Designing a minibinder against an ATP-dependent DNA ligase

The target is an ATP-dependent DNA ligase, an enzyme that seals breaks in the DNA backbone. The sequence used here may cover only one domain.

Target sequence: MLDKKISPMLAYTSAPFDSPRHIFEIKWDGTRCILFIKDKKIRLQNRRLADITYRYPELLGLYREVKAKNAILDGEVVVLSKGRPDFNKLQQREHISEPIKIDLLSQKMPATYIAFDLLFLNGKNCTHLPLIERKKILRSILQESTYLVESLYIEEKGKAFFKRVLDEGLEGIMAKSITSPYLIGKRSRHWLKIKPKPTAICYIIGYTEGKGAREAFFGSLALATYEEGRWVYRGRVGSGFSETDMELILSRLQGLRVNSPPYSGKSDRCSVGQT

The site spans strands, loops and a helical stretch, and mixes hydrophobic side chains with charged ones. The design is a 94-residue minibinder that meets it mainly through its second helix, with help from its third strand.

Starting design: GKIELERLSKNRWVLKIDIEDGVFHLYIQIRDVKKNSKEEKRVLKEILELARKLMDPKLSNGQRIKLQAQIIIKDLEYIELSEKREYEERLRNS

In silico complex, binder last:
């Protein structure tokens, strides 16, 4: 296992919920990373199975922070700015390949490894153990550290935890079934990521007539944002609406036909989701 | 670093933790302290102790991440205790 590539376990998306059969963890905004410890050496592997060890020289000593000769951990590499994860600074670390620049950035923007799972320990495969047992073993082998920290969790209260995490400006949470095995290379409902649905407030500035099955509705909506006294065209959207949605939108648009973009708080808005 | 207490309403307070080195800010909502039970006061004291540690300019990034998570989790414990006390008070008054 130590010399192999390991496809990390993946999650499905979910709305927030409460459950006595789940733990809930902060979803840290960084890059997924499998940590391999073999004697006094480490290897870092990203989600795409690439060796990213060279990107993070400040993490080469992580073996000192784990009480194990050999181990495989799952976690997240993050870069902090003003005490919060900063994905843009992480991306800077991820896009530099020149050794001198890597070394400089490792000092200027040091990464931290947040550990949340254990796959292998000192010759034993832990992936068949329930998550809560893997968490107990993980906690027992981690030492207080500058570059490695345990992901803390709560039980049951996912809704309240989600709200509180968002109030801090963090990305979201992960819900994990307490009894889940670690399913190498699988996307499983044992792990659920819970994030706010990204939205933008756009204004409908026009529409096209529908064709075919949509002939009684509209083809697409033209969207804009209003920024600093100016309209900025953002594009069109033609799908993702039910027939009921299209009927409602079309009735509002026909009532608002004007020579210039009108603006009211009711009839000119839409939301655009992001993933 | 400073800890500030901000009043949201007559019976509701928010504890603002402003780190002296400017690394990050955590907002912890504290309900009416005078009504706090013994358990609520204990948990609140633990939150303030963690916040004081967060003011240390020599903290590593790993320590800051851990303390932030601990404070969030303790704040949820405080909120849960406060909600339980308020529910029990309603039962007595109904």
């Amino acid at each position: 296992m130590l010399d192999k590539k390991i496809s990390p376990m993946l999650a499905y998306t979910s709305a927030p919920f409460d459950s006595p059969r789940h733990i809930f963890e902060i979803k840290w905004d960084g890059t997924r990373c499998i940590l391999f410890i073999k004697d006094k050496k480490i290897r870092l592997q990203n989600r795409r199975l690439a060796d990213i060890t060279y990107r993070y020289p400040e993490l080469l000593g992580l073996y000192r922070e784990v009480k194990a000769k050999n181990a495989i951990l799952d976690g997240e590499v993050v870069v902090l700015s003003k005490g919060r994860p900063d994905f843009n600074k992480l991306q800077q670390r991820e896009h530099i390949s020149e050794p001198i620049k890597i070394d400089l950035l490792s000092q200027k923007m040091p990464a931290t490894y947040i550990a949340f799972d254990l796959l292998f320990l000192n010759g034993k495969n832990c992936t068949h153990l329930p998550l809560i047992e893997r968490k107990k073993i993980l906690r027992s082998i981690l030492q207080e550290s500058t570059y490695l920290v345990e992901s803390l969790y709560i039980e049951e209260k996912g809704k309240a935890f989600f709200k509180r995490v968002l109030d801090e400006g963090l990305e979201g949470i992960m819900a994990k079934s307490i009894t889940s095995p670690y399913l190498i290379g699988k996307r499983s409902r044992h792990w659920l990521k819970i994030k706010p649905k990204p939205t933008a407030i756009c204004y409908i500035i026009g529409y096209t007539e529908g064709k075919g099955a949509r002939e009684a509705f509209f083809g697409s909506l033209a969207l804009a944002t209003y920024e600093e006294g100016r309209w900025v065209y953002r594009g069109r959207v033609g799908s993702g609406f039910s027939e009921t949605d299209m009927e409602l939108i079309l009735s509002r648009l026909q009532g608002l036909r004007v020579n210039s973009p009108p603006y009211s708080g009711k009839s000119d808005r839409c939301s655009v989701g992001q993933t | 670093g400073k800890i500030e207490l901000e009043r949201l309403s007559k019976n509701r307070w928010v504890l603002k933790i402003d780190i002296e080195d400017g690394v990050f800010h955590l907002y912890i909502q504290i309900r009416d302290v005078k009504k706090n039970s013994k358990e609520e006061k204990r948990v609140l004291k633990e939150i303030l102790e963690l916040a004081r540690k967060l003011m240390d300019p020599k903290l590593s990034n790993g320590q800051r991440i851990k303390l932030q998570a601990q404070i969030i989790i303790k704040d949820l414990e405080y909120i849960e205790l406060s909600e339980k006390r308020e529910y029990e008070e309603r039962l007595r008054n109904s």

All structures and binding outcomes described here are predicted by computation, and none has been measured in a laboratory.

At the start, binder Ile65 sits among target Trp28, Leu80, Thr112, Ile114 and Val149. Farther along the helix, binder Ile72 and Leu76 lie against target Phe161 and Arg164. Every edit is made in the binder, and each trial is compared with the current lead, the best design so far.

Trial 1 changes aspartate 75 to asparagine, and the result is superior by the score. This helix residue gives up packing and a salt bridge with target Arg164 for a hydrogen bond to the same arginine. A neutral amide costs less to take out of water than a carboxylate, which may outweigh the lost charge pair. Asn75 is carried forward.

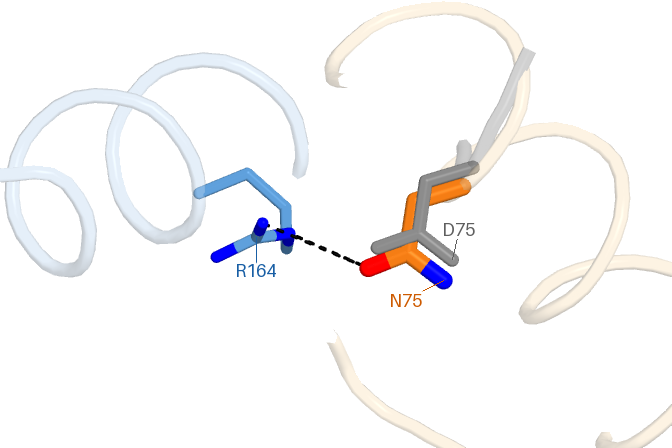
Aspartate 75 to asparagine beside target Arg164, with the old side chain in gray, the new one in orange and the target in blue. In every panel, a dashed line is a polar contact in that particular model; the text goes by what most predictions agree on, which may be fewer bonds.

Trial 2 combines asparagine 61 to leucine with isoleucine 73 to valine, and is far inferior by the score. Binder Leu61 adds target Pro110 to the existing contact with target Leu80, while the shorter Val73 keeps target Ile154 but loses Leu152. Binder Ile65 and Lys66 also lose target Ile114 and Val149, respectively. Looser packing along the helix is a plausible cause, though either edit could be responsible.

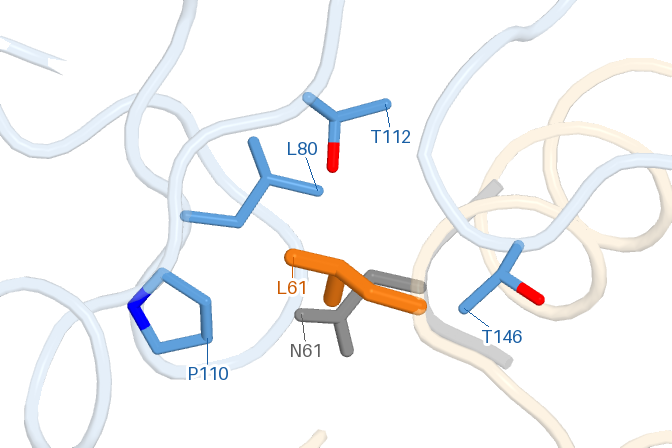
Asparagine 61 to leucine, with target Leu80, Pro110, Thr112 and Thr146.

In trial 3, leucine 76 to serine leaves the design about level by the score. The leucine lies against target Ala160, Phe161 and Arg164, whereas serine touches Phe161 and hydrogen-bonds to its backbone. New packing nearby, including binder Ile73 on target Phe161, may offset lost polar links to target Arg164 and Lys157. The current lead keeps Leu76.

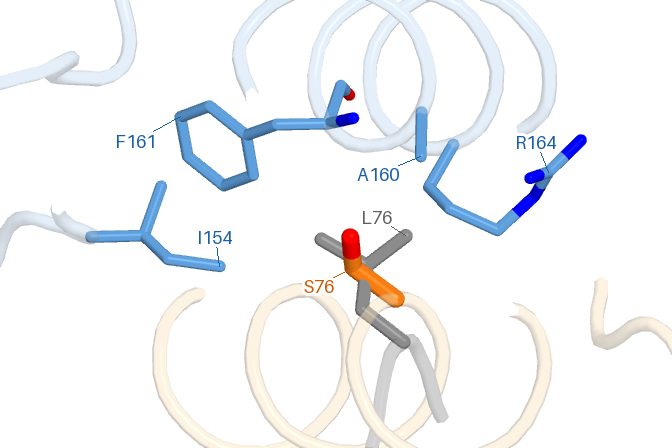
Leucine 76 to serine, with target Ile154, Ala160, Phe161 and Arg164.

Trial 4, glutamine 68 to arginine, is inferior by the score. From the binder helix, glutamine hydrogen-bonds to the backbone of target Gly83. Arginine reaches the backbone of target Glu168 instead and brings its positive charge close to target Arg84, so repulsion is a likely cost.

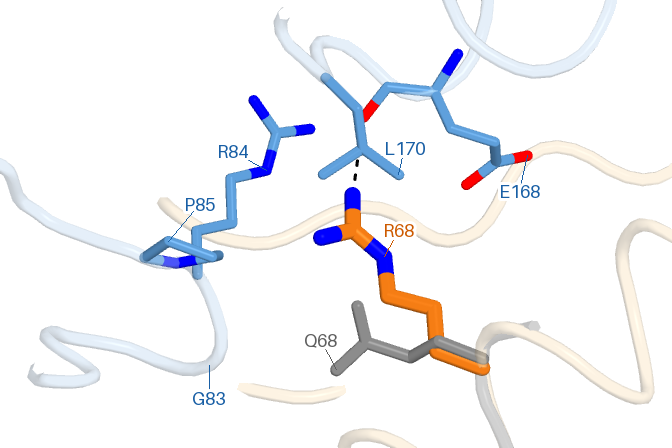
Glutamine 68 to arginine, with target Gly83, Arg84 and Glu168.

Trial 5 changes isoleucine 19 to glutamate, asparagine 61 to tyrosine, isoleucine 73 to leucine and glutamate 80 to aspartate. By the score, it is far inferior. In the current lead, these positions meet target Lys82, Leu80, the Leu152 and Ile154 pair, and Lys157, in that order. The variant cannot be placed reliably on the target, so there are no new contacts to explain the result.

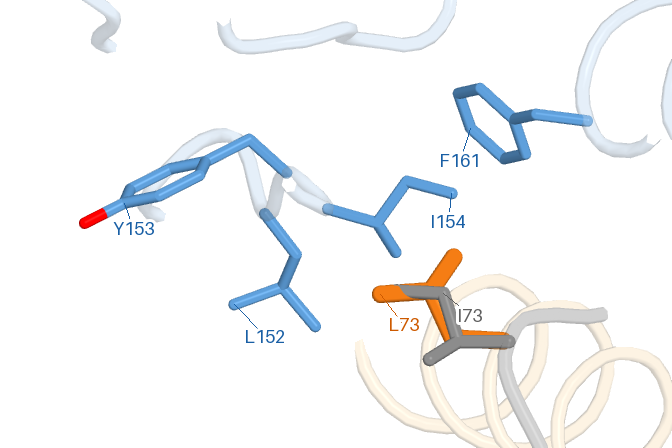
Isoleucine 73 to leucine, with target Leu152, Tyr153, Ile154 and Phe161.

Trial 6 pairs isoleucine 79 to threonine with glutamate 80 to glutamine, and proves superior by the score. Binder Ile79 rests on target Arg164 and Glu80 forms a salt bridge with target Lys157, but their replacements only graze those partners. Elsewhere, binder Asp21 gains a hydrogen bond to the backbone of target Gly83, and binder Tyr27 and Ile73 gain packing on target Asp167 and Phe161. Binder Tyr27 and Asn75 lose their hydrogen bonds to Arg164. Loosening this part of the helix may let the rest settle better. Both edits join the current lead.

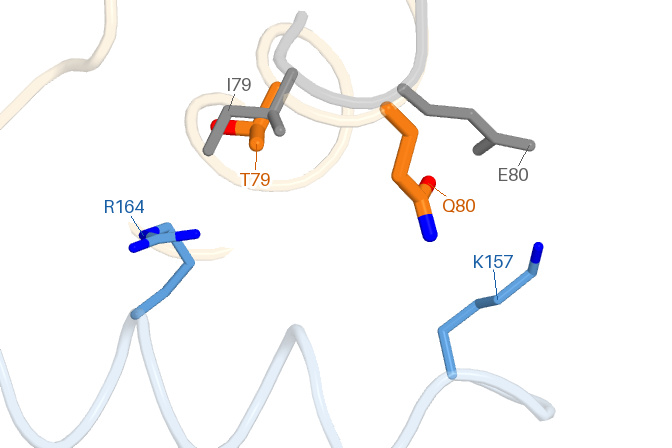
Isoleucine 79 to threonine and glutamate 80 to glutamine, with target Lys157 and Arg164.

Trial 7 changes phenylalanine 24 to tryptophan, glutamine 63 to threonine, alanine 69 to methionine and leucine 76 to valine, giving a design inferior by the score. Positions 24, 63 and 76 keep their partners, while Met69 reaches beyond target Leu152 to Trp28 and Ser151. Binder Asp21, in a loop, loses its hold on target Lys82 and Gly83. Added bulk may shift the binder, but no edit is tested alone here.

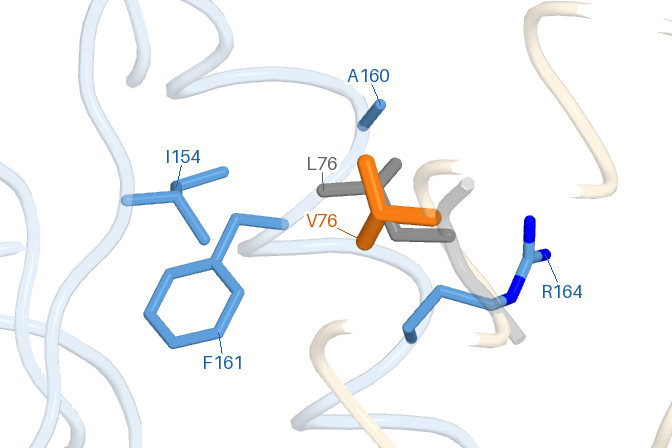
Leucine 76 to valine, with target Ile154, Ala160, Phe161 and Arg164.

Trial 8 makes a single edit, alanine 69 to valine, and is far inferior by the score. Alanine touches target Leu152, and valine adds target Ile26 and Trp28, yet binder Asp21 again loses its contacts. The likely lesson is that space under the helix is tight. Valine branches close to the backbone and suits helices poorly, which may be why it fares worse than the variant carrying the larger but flexible methionine.

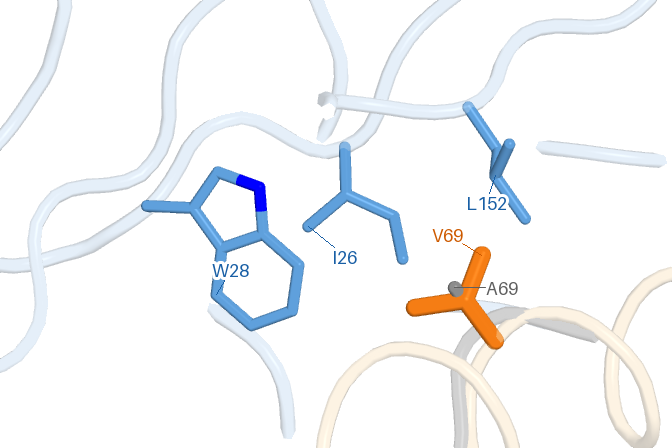
Alanine 69 to valine, with target Ile26, Trp28 and Leu152.

In trial 9, the edits are aspartate 21 to glutamate, serine 60 to tyrosine, isoleucine 72 to lysine and isoleucine 73 to leucine. The variant is far inferior by the score, and its placement is too uncertain to yield contacts. In the current lead, Asp21 and Ser60 hydrogen-bond to the backbone of target loops, Ile72 lies against target Arg164 and Glu168, and Ile73 covers target Leu152, Ile154 and Phe161. Disturbing any of these could contribute.

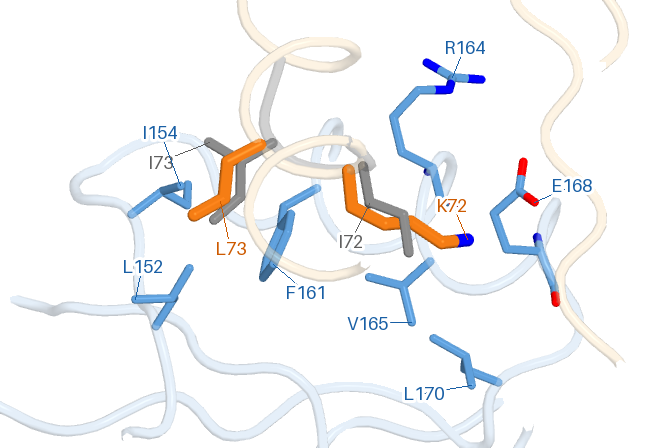
Isoleucine 72 to lysine and isoleucine 73 to leucine, overlaid on the earlier design's pose, with target Leu152, Ile154, Phe161, Arg164 and Glu168.

Trial 10 changes isoleucine 19 to tryptophan, aspartate 21 to histidine, glutamine 68 to threonine and leucine 76 to glutamine. It comes out far inferior by the score. Trp19 and Thr68 make no lasting contact and His21 only brushes target Lys82, so the hydrogen bonds to the backbone of target Lys82 and Gly83 disappear. Gln76 bonds to the backbone of target Lys157 but loses Ile154. Release of the target loop is a plausible part of the cost.

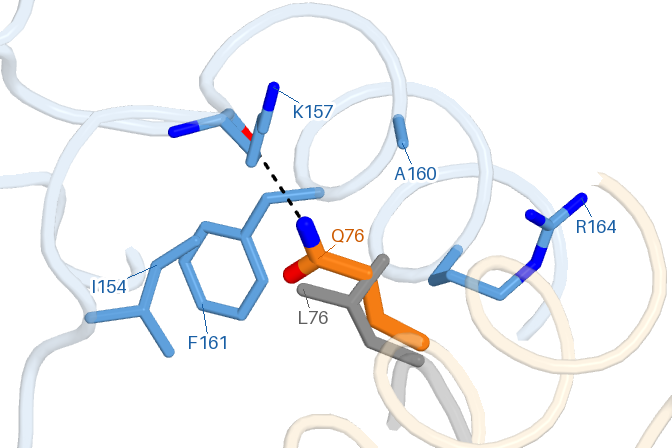
Leucine 76 to glutamine, with target Ile154, Lys157, Ala160, Phe161 and Arg164.

Trial 11 brings histidine 25 to proline, tyrosine 27 to proline, asparagine 61 to phenylalanine and threonine 79 to isoleucine. By the score, this is far inferior. The prolines make backbone hydrogen bonds to target Arg84 and Arg164, but the bond from position 27 to target Glu168 is gone, as are the contacts of binder Asp21. Phe61 adds target Pro110, and Ile79 has no stable partner. Proline lacks a backbone NH and may distort the third strand, although the other edits could share the blame.

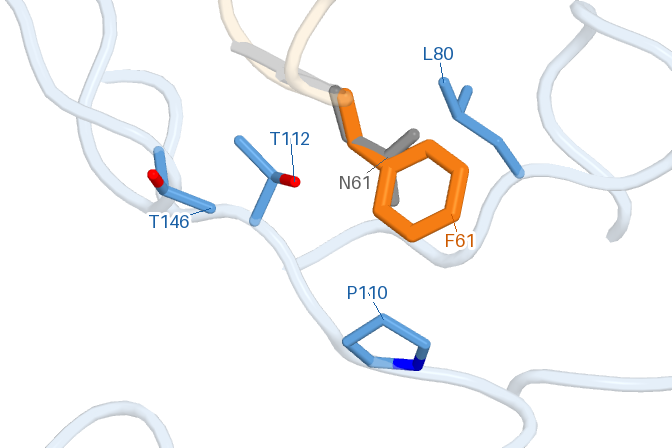
Asparagine 61 to phenylalanine, with target Leu80, Pro110, Thr112 and Thr146.

Trial 12 changes phenylalanine 24 to leucine, leucine 26 to phenylalanine, isoleucine 73 to methionine and glutamine 80 to leucine. The result is superior by the score. On the strand, Leu24 touches target Gly83 as well as Arg84, and Phe26 rests on target Glu168, which leucine only grazes. On the helix, Met73 keeps target Leu152 and Ile154 but loses Phe161, and binder Leu80 lies against target Lys157. Binder His25 and Gln68 gain hydrogen bonds to target Arg84, while Asp21 loses its bond to Gly83. Nonpolar groups may suit the carbon stems of these charged target residues, but the credit belongs to the set. All four edits are carried forward.

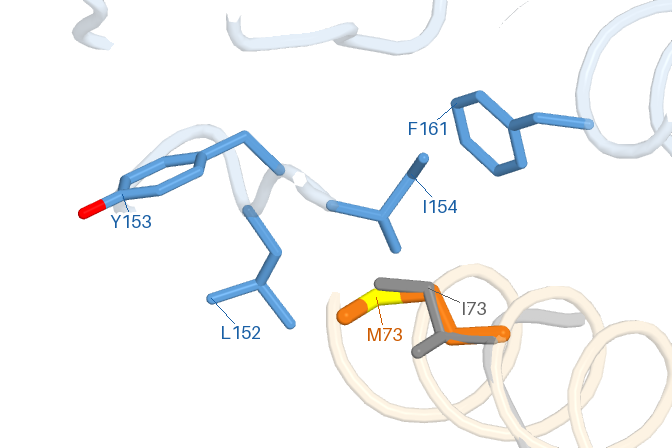
Isoleucine 73 to methionine, with target Leu152, Tyr153, Ile154 and Phe161.

Trial 13 combines aspartate 21 to glycine, tyrosine 27 to glutamate, glycine 62 to alanine and methionine 73 to arginine, and is inferior by the score. Gly21 loses the hydrogen bond to target Lys82, and Glu27 puts negative charge beside target Asp167. Ala62 touches target Thr146 without glycine's backbone hydrogen bond, while Arg73 sets a charged residue against hydrophobic target Leu152 and Ile154. Each is a possible penalty.

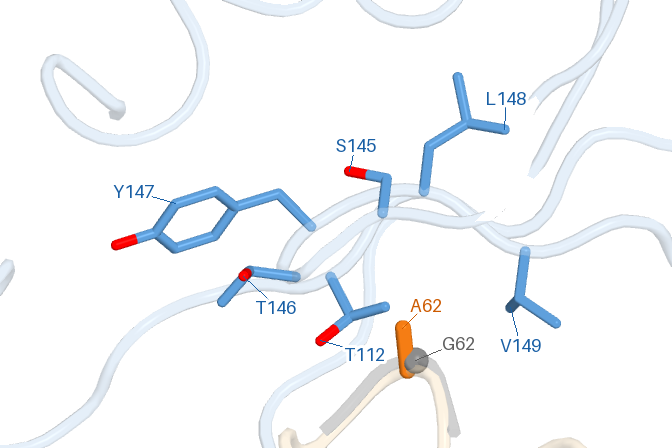
Glycine 62 to alanine, with target Ser145, Thr146 and Val149.

Trial 14 pairs glycine 62 to threonine with threonine 79 to aspartate. By the score, the design is inferior. Thr62 spreads over target Ser145 through Val149 and bonds to the Ser145 backbone, but the backbone bond to Thr146 is lost. Asp79 replaces packing on target Arg164 with a salt bridge. Binder Ser60, Ile65 and Leu80 lose contacts, which suggests that the new interactions displace the helix.

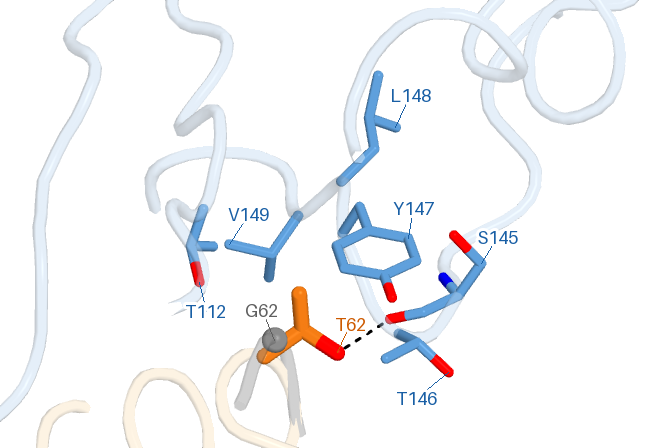
Glycine 62 to threonine, with target Thr112 and Ser145 through Val149.

The best design overall comes from trial 12. It is far superior to the start by the score, and its interface is predicted with confidence. It differs from the start by Leu24, Phe26, Met73, Asn75, Thr79 and Leu80.

Final design: GKIELERLSKNRWVLKIDIEDGVLHFYIQIRDVKKNSKEEKRVLKEILELARKLMDPKLSNGQRIKLQAQIIMKNLEYTLLSEKREYEERLRNS

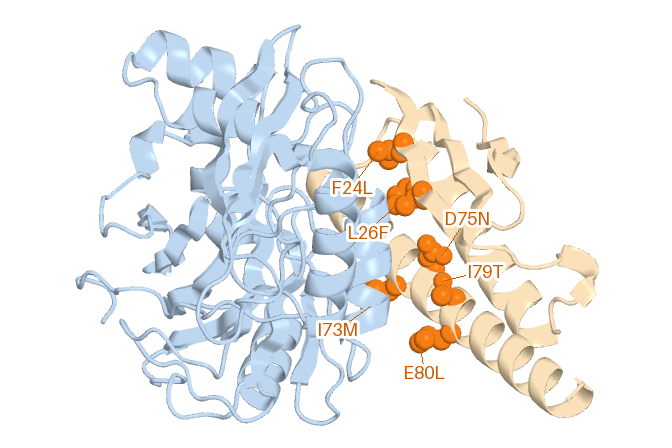
The final complex, with the target in pale blue, the binder in pale orange and the side chains that differ from the start as orange spheres.

The predictions favor a binder helix with a closely fitted hydrophobic face. Ile65, never edited, sits in the patch around target Trp28. Ile72, Met73 and Leu76 cover the surface from target Leu152 to Glu168, although position 76 tolerates serine. Small residues appear to suit the closest approaches: alanine at 69 and, on evidence from combined edits only, glycine at 62. Near target Arg164 and Lys157, the favored design has neutral residues at binder positions 75, 79 and 80, even though acids there can form salt bridges.

Around that face, the predictions favor polar Asp21 and Gln68 bonding to the target loop from Lys82 to Arg84, and nonpolar strand residues at 24 and 26 against target Arg84 and Glu168. They disfavor valine at binder position 69 and arginine at 68. Less certainly, since these edits come only in groups, they disfavor strand prolines, bulky residues at 61, an acid at 27 and positive charges at 72 or 73.